# Mutations in a minibinder against NusB

A tyrosine stands beside a phenylalanine on a helix of NusB, the transcription antitermination protein, here from Chloroflexota. The surrounding site is rich in arginine and lysine and extends onto strands bearing both hydrophobic and charged side chains.

Target sequence: MSETKQISFDAVVESEGKFTFVAIPFSPREVWGAKPRFSVCGTINEKAVRGTLGALGQDYFLRLGATWLRDNGINPGDQVNVMLALEGPQEENLAEEIKLALIANEKAKTFFDGLPTFYRKNFIRWIESAKRGETRTKRIKEMLILLEEGKREK

The starting design, a helical minibinder of 69 residues: DDEYFSEKEAERIVRALIRILRRFGIRSSSRIMRRLRYYLENGLSSEKFDEHLFYFEGLGFDVTDDLNQ

Structure prediction before any mutation:
């Protein structure tokens, strides 16, 4: 599998409640490798699009914002051609970076390891939601400070 | 081996997620709503919670910030 692989498919624009989206008819994990998140860019009917894929179980989707839909003349029910590829640096090895930061700070690691799973995963998700590596590094440092202070959350 | 939230924490989390979805017009018959109601009766593992975070993040919510204490 190639991280730069561009995938093309036809889809019908769907809606549910206030959300409009296209379903992803393939497994992003099988095409682009197992990753915590899939940030993508490409086109829908040759109109530029970008976003982070959502998932419910193994069903992935790309939400389309109302402004984007209006600006590009696309509506629920339309049949569209979608072309997507991964966008920019991915979050590969972020879990390892967090692990190494904790190992280097025994006080923080001890407190972190004693937290309930919900709070441990909240820190990890917060760090991983950063789109830029600079922000991720900053959030890792902030987490370590909070852990040293005995705080279980931001 | 998944860890489970306590019954009290699971109820808080799941009801907050249901309220979010209802605010945005997601019907009670939807797959996500049915799964969330299942967790009220059967418990919520951290692994299942993580799976559903991708759904909410894909919709544009930062669930982690909304649920932290």
């Amino acid at each position: 599998m190639s991280e730069t692989k561009q995938i093309s498919f036809d889809a019908v624009v769907e809606s549910e409640g206030k959300f409009t989206f296209v379903a992803i008819p393939f497994s992003p994990r099988e095409v682009w490798g197992a990753k915590p998140r899939f940030s993508v860019c490409g086109t829908i009917n040759e109109k530029a699009v970008r976003g982070t894929l959502g998932a419910l179980g193994q069903d992935y989707f790309l939400r389309l914002g109302a402004t984007w839909l209006r600006d590009n003349g696309i509506n629920p029910g339309d049949q569209v051609n979608v072309m997507l590829a991964l966008e920019g640096p991915q979050e590969e090895n972020l879990a390892e970076e967090i692990k190494l930061a904790l190992i280097a700070n025994e006080k923080a690691k001890t407190f972190f390891d004693g937290l309930p799973t919900f709070y441990r995963k909240n820190f990890i998700r917060w760090i991983e939601s950063a789109k830029r590596g600079e922000t991720r590094t900053k959030r890792i440092k902030e987490m370590l400070i909070l852990l040293e202070e005995g705080k279980r959350e931001k | 081996d998944d860890e489970y939230f306590s019954e009290k924490e699971a109820e808080r989390i799941v009801r907050a997620l249901i309220r979010i979805l209802r605010r945005f017009g997601i019907r009670s018959s939807s797959r996500i709503m049915r799964r969330l109601r299942y967790y009220l009766e059967n418990g919520l593992s951290s692994e299942k919670f993580d799976e559903h975070l991708f759904y909410f993040e894909g919709l544009g919510f930062d669930v982690t910030d909304d649920l932290n204490q």

All structures and binding outcomes described here were computed, not measured. Each variant was made from, and compared with, the best design at that point, called the parent.

1. With F5W+L59Q, predicted affinity was lower. The mutations enlarged an aromatic residue in the binder's opening loop and put a polar amide in place of a leucine on helix 3. Neither the start nor the variant could be placed reliably on NusB, so no contact explained the decline.

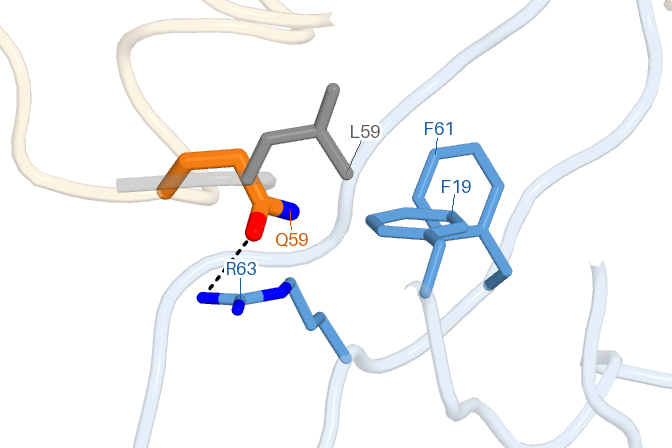
Binder mutation L59Q near target Phe19, Phe61 and Arg63, with the old side chain in gray, the new one in orange and target residues in blue. Throughout, dashed lines are the polar contacts of just the one model drawn; some don't hold up in repeat predictions, and the text doesn't count them.

2. E57R was predicted to be deleterious. It reversed a charge on binder helix 3. An extra positive charge may have been unwelcome near such a basic site, although without a dependable binding orientation this was only an inference.

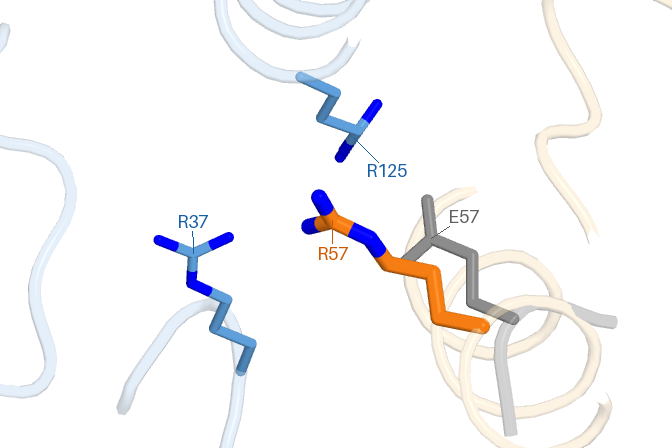
Binder mutation E57R with target Arg37 and Arg125.

3. The modelled interaction got weaker with S30Y+S46Y+L53W. Large aromatic rings replaced a loop serine of the binder and a serine and a leucine on its helix 3. The arrangement of the complex remained uncertain, and the loss could not be assigned to any one ring.

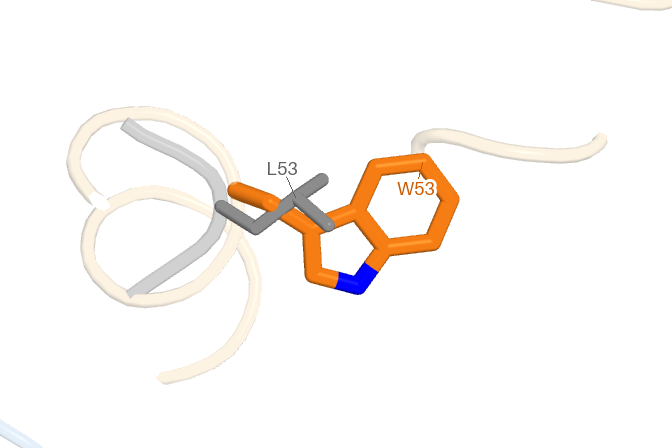
Binder mutation L53W, with the old binder laid onto the new pose and no target residue near enough to draw.

4. L59E gave lower predicted affinity. On binder helix 3, a carboxylate took the place of a hydrophobic side chain. As a single mutation it suggested that leucine suited this position better than an acid, though the models were too uncertain to identify a partner.

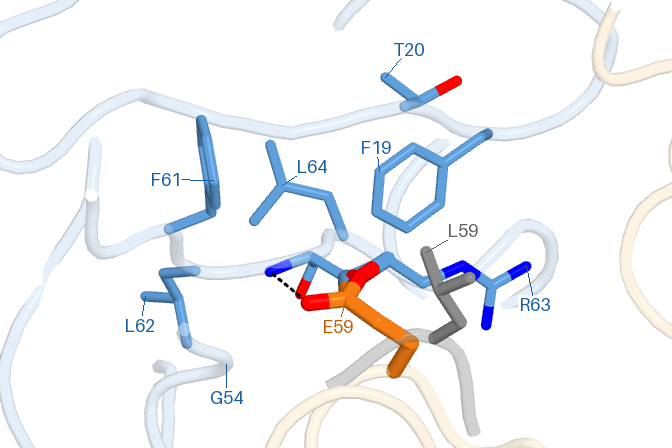
Binder mutation L59E among target residues including Phe19, Phe61 and Arg63.

5. For E9V+F24S+R35W, the modelled interface deteriorated. Binder helix 1 lost an acid and an aromatic ring, while helix 2 exchanged an arginine for tryptophan. With no trustworthy geometry before or after, these effects could not be separated.

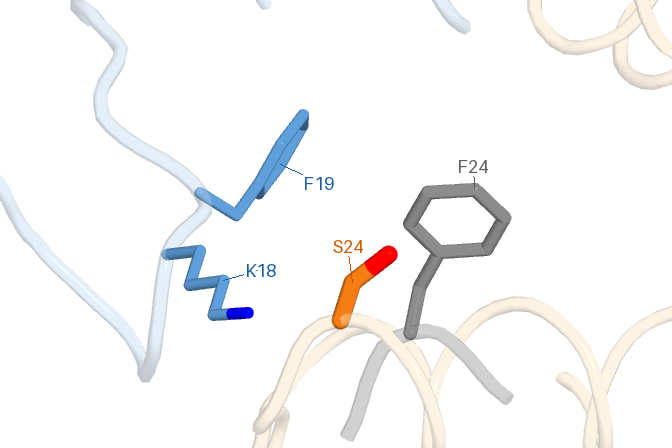
Binder mutation F24S beside target Lys18 and Phe19.

6. G25K+F54H+L59K weakened the modelled interaction. Lysine replaced a flexible loop glycine in the binder, and two hydrophobic residues on helix 3 became polar or charged. Lost hydrophobic surface and added positive charge were both plausible causes, but there was no settled complex against which to check them.

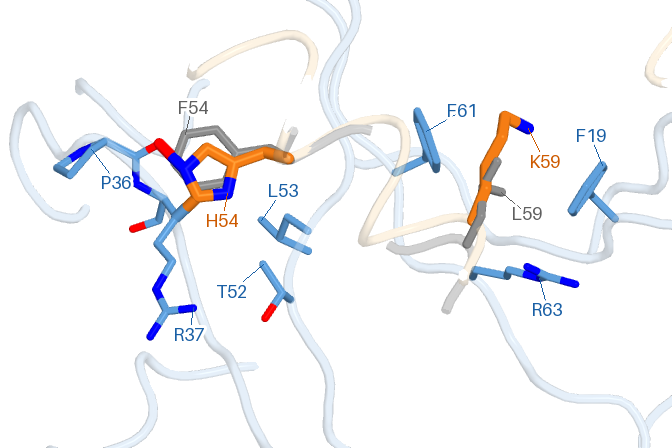
Binder mutations F54H+L59K with target residues including Phe19, Pro36, Arg37 and Phe61.

7. The pair I26A+G60Y was predicted to be deleterious. Both positions lay in binder loops, where one mutation trimmed a branched side chain and the other put a ring on a former glycine. Either could have altered a loop's shape, but the binder's placement was still unresolved, and the start remained the parent.

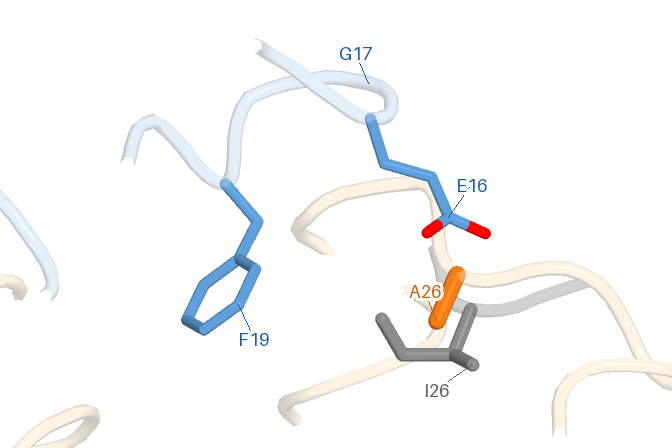
Binder mutation I26A near target Glu16, Gly17 and Phe19.

8. With E3Y+S46R+Q69N, the modelled interface improved greatly. The binder now took up a well-defined position, in which Arg46 on helix 3 formed a salt bridge with target Glu153 and a hydrogen bond to target Tyr119. Arginine offers reach and charge that serine lacks. Binder Tyr3 and Asn69, in the terminal loops, made no persistent contact with NusB, so Arg46 was the likeliest contributor, though it was not tested alone. All three mutations were carried forward.

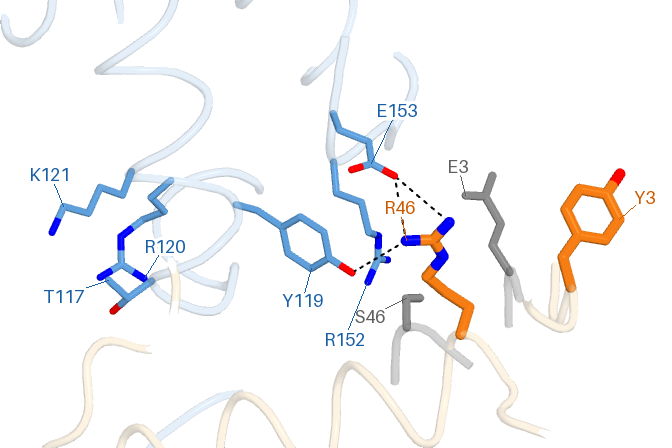
Binder mutations S46R+E3Y with target residues including Tyr119, Arg152 and Glu153.

9. Predicted affinity was much lower with R35L. In the parent, Arg35 on binder helix 2 rested against target Leu56. Leucine might seem a natural partner for another leucine, yet the variant had no clear orientation on NusB, and the old contact did not explain why.

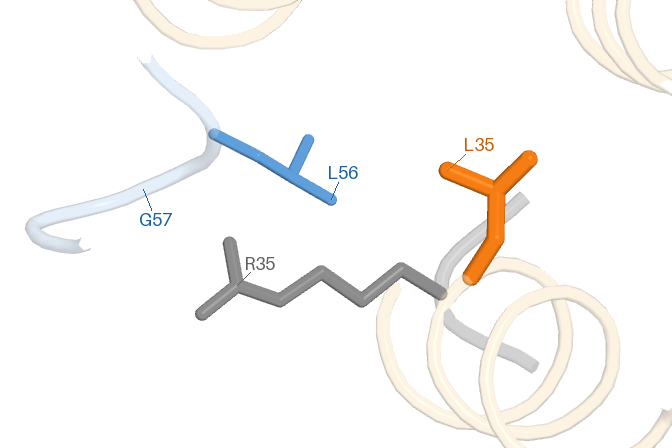
Binder mutation R35L beside target Leu56 and Gly57.

10. I32Q+L67R made the modelled interaction far weaker. Binder Ile32 on helix 2 had leaned on target Leu56, and binder Leu67 on helix 4 on target Phe118. Putting polar or charged groups into these hydrophobic contacts probably accounted for the loss of a defined complex, though either mutation could have dominated.

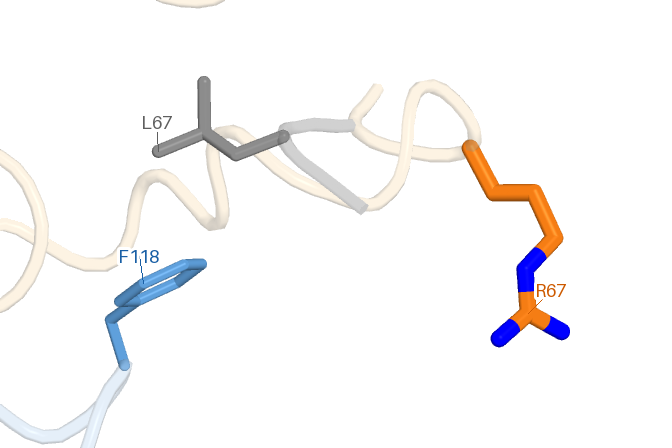
Binder mutation L67R near target Phe118, with the variant laid onto the earlier design's pose.

11. I32A+R35L was predicted to be beneficial. Binder Leu35 lay against target Leu56, which the small Ala32 only grazed. Binder Arg31 gained a hydrogen bond to the backbone of that leucine, while hydrogen bonds from binder Arg46 to target Tyr119 and from binder Glu51 to the target Gly57 backbone were lost. Since R35L alone had fared badly in the same parent, the alanine made the difference, perhaps by leaving room for helix 2 to settle with its new leucine. This variant became the parent.

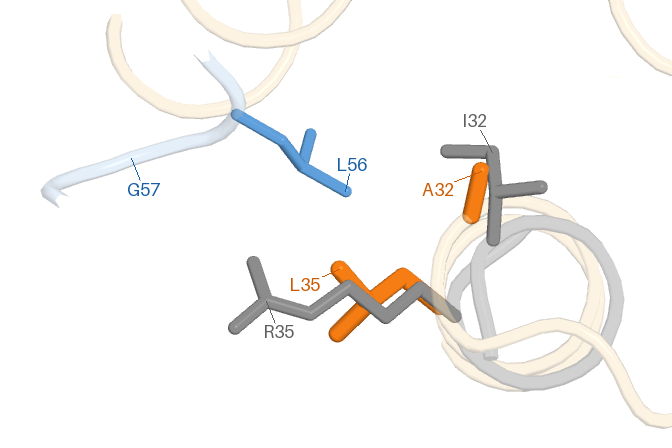
Binder mutations I32A+R35L beside target Leu56 and Gly57.

12. The modelled interface deteriorated sharply with F24E+I26L. Binder Phe24, at the end of helix 1, had covered target Lys18 and Phe19 and shared a backbone hydrogen bond with that lysine. In the following loop, Ile26 had touched target Glu16 and Phe19. The variant could not be placed reliably. An acid is a poor substitute for a ring against phenylalanine, but the altered branching at position 26 may also have mattered.

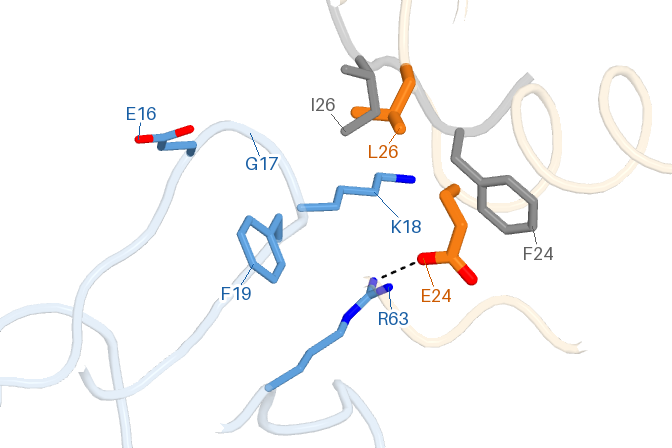
Binder mutations F24E+I26L with target residues including Glu16, Lys18 and Phe19.

13. D62Q lowered predicted affinity greatly. Asp62, in a binder loop, had formed a salt bridge with target Lys121. Glutamine can still form hydrogen bonds but is longer and uncharged, and the binding orientation became uncertain, suggesting that the charge pair was important.

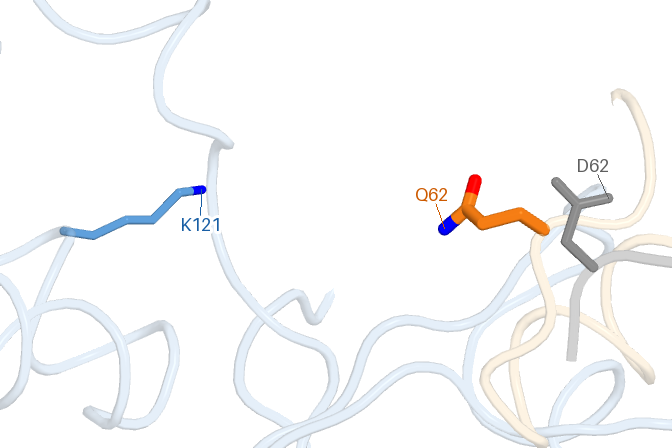
Binder mutation D62Q beside target Lys121.

14. A32V+L35V+L59Y was predicted to be strongly deleterious. Binder Leu59 had nestled against target Phe19 and Phe61, with its backbone hydrogen-bonded to target Arg63. Tyrosine may have been too large there, while the valines changed the surface facing target Leu56 and are less favorable in a helix. No dependable complex remained to distinguish these possibilities.

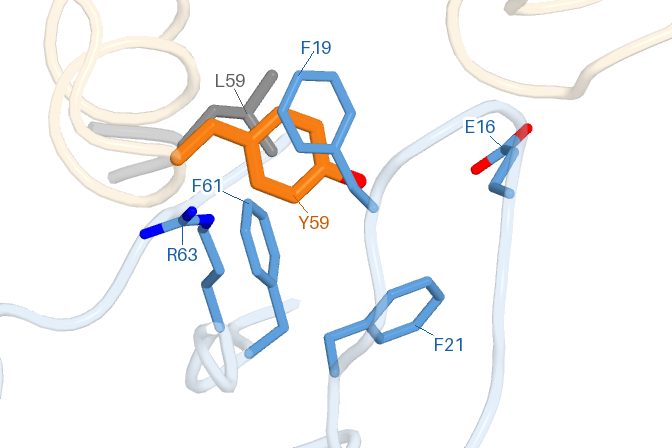
Binder mutation L59Y among target residues including Phe19, Phe61 and Arg63.

15. With E57L, the modelled interaction got much weaker. Binder Glu57 had made salt bridges with target Arg37 and Arg120 and hydrogen bonds to the side chain and backbone of target Thr117. A leucine side chain can do none of this, and the binder's position became ill-defined. Together with E57R, this pointed to a need for an acid here.

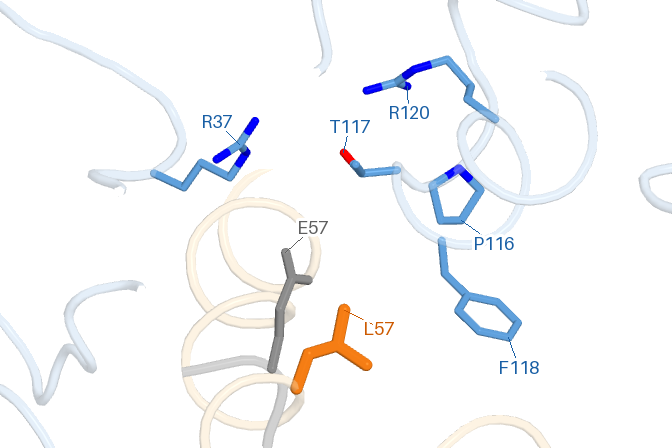
Binder mutation E57L with target residues including Arg37, Thr117 and Arg120.

16. S30K+R31V+L35V gave far lower predicted affinity. Binder Ser30 had hydrogen-bonded to target Glu16. Binder Arg31 had paired with target Asp59 and bonded to the backbone of target Leu56, the residue against which binder Leu35 also rested. Valine lacks arginine's reach and charge, which offered one explanation, but the three mutations came together and left no reliable geometry to inspect.

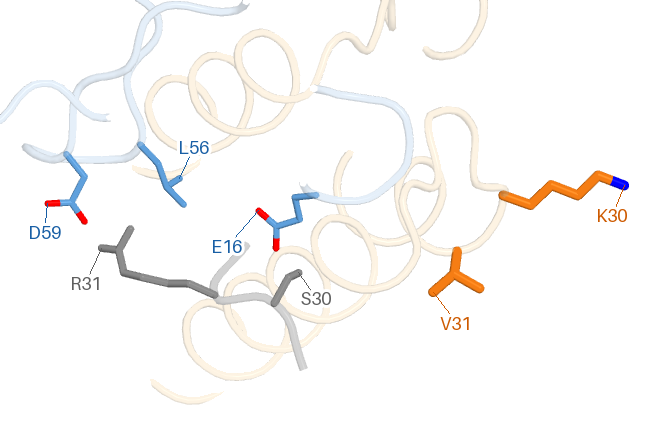
Binder mutations S30K+R31V near target Glu16, Leu56 and Asp59, with the variant laid onto the earlier design's pose.

17. F61I made the modelled interaction stronger. The binder's Phe61, in the loop after helix 3, had made no lasting contact with NusB, whereas isoleucine fitted against target Phe19. The hydrogen bond from binder Arg46 to target Tyr119 also returned. A compact, branched side chain apparently suited this spot better than a flat ring, and the mutation was kept.

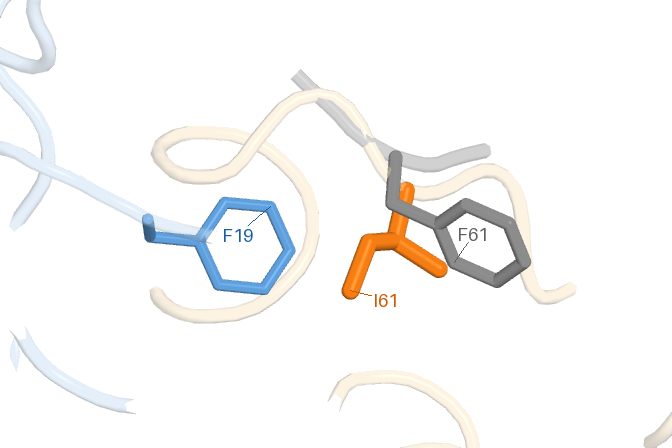
Binder mutation F61I beside target Phe19.

18. Predicted affinity was lower with A32M. Methionine on binder helix 2 made fuller contact with target Leu56 than alanine had, so more contact was not in itself helpful. As with isoleucine at this position, the extra bulk may have kept binder Leu35 from seating well.

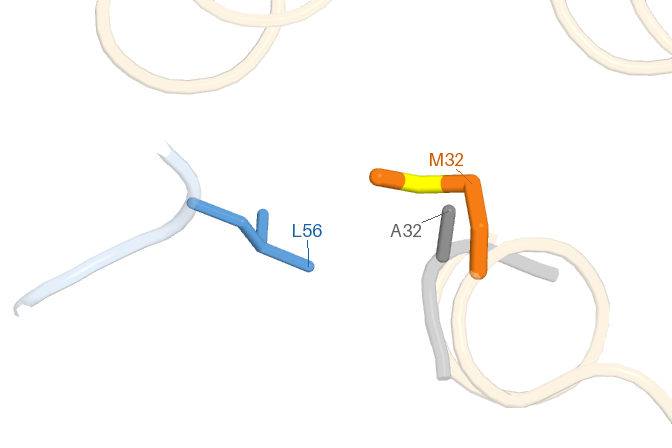
Binder mutation A32M beside target Leu56.

19. With F24E+F54R+L59K, the modelled interface deteriorated greatly. Binder Glu24 kept the backbone hydrogen bond to target Lys18 and still touched target Phe19, but no longer packed against the lysine. Binder Phe54 had lain on target Leu115 and Pro116. Arg54 retained the proline contact and bonded to the backbones of target Pro36 and Gly114, but brought its positive charge close to target Arg37. Binder Lys59 kept the leucine's contacts and added a salt bridge to target Glu16, which also gained a hydrogen bond from binder Tyr55. The new polar contacts presumably could not offset charge repulsion and poorer hydrophobic packing, though no mutation was isolated.

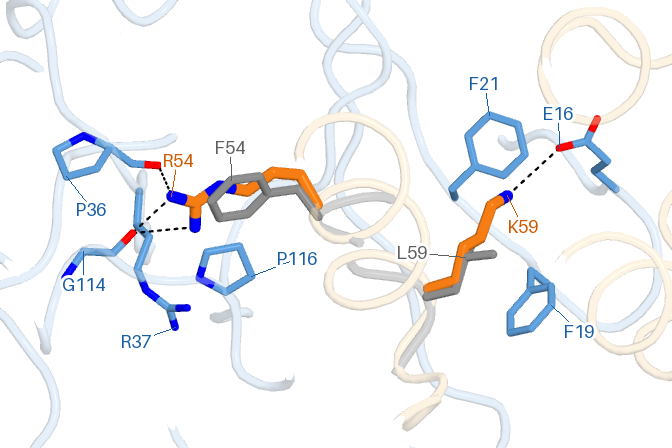
Binder mutations F54R+L59K with target residues including Glu16, Phe19, Arg37 and Pro116.

The best design overall was variant 17, which carried E3Y+I32A+R35L+S46R+F61I+Q69N and had far higher predicted affinity than the start.

Final sequence: DDYYFSEKEAERIVRALIRILRRFGIRSSSRAMRLLRYYLENGLSREKFDEHLFYFEGLGIDVTDDLNN

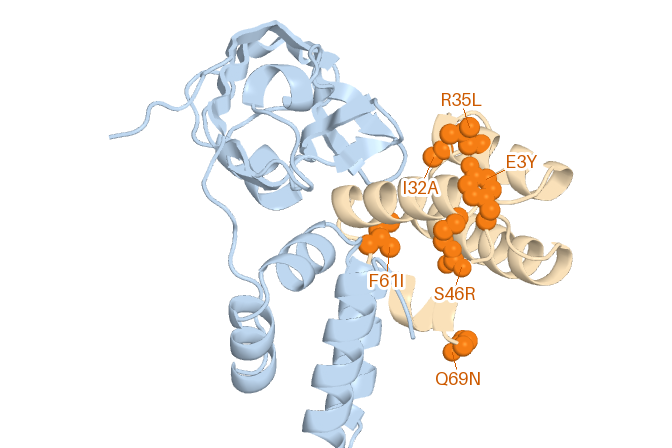
The whole final complex, with the target in pale blue, the binder in pale orange and side chains that differ from the start as orange spheres.

The predictions favored a binder that covered two hydrophobic patches on NusB. On the strands, target Phe19 was met by binder Phe24, Ile26, Leu59 and Ile61, and target Leu56 by binder Arg31, Leu35, His52 and Tyr55. The other patch, comprising target Leu115, Pro116, Phe118 and Tyr119, was covered by binder Phe49, Leu53, Phe54 and Leu67. Several of these roles rested on the final model alone, without a single mutation to test them.

Around the patches, the models favored complementary charges. The clearest cases were acids at binder positions 57 and 62, facing target Arg37 and Lys121. Binder Asp50 and Asp65 likewise paired with target Arg152 and Arg125, while binder Arg31 and Arg46 reached target Asp59 and Glu153.

For shape, the predictions preferred leucine at binder position 59, isoleucine at 61, and leucine at 35 only alongside a small alanine at 32. They argued against adding bulk at 32, removing the acids at 57 and 62, or putting charged side chains on the hydrophobic patches, even where these offered new hydrogen bonds.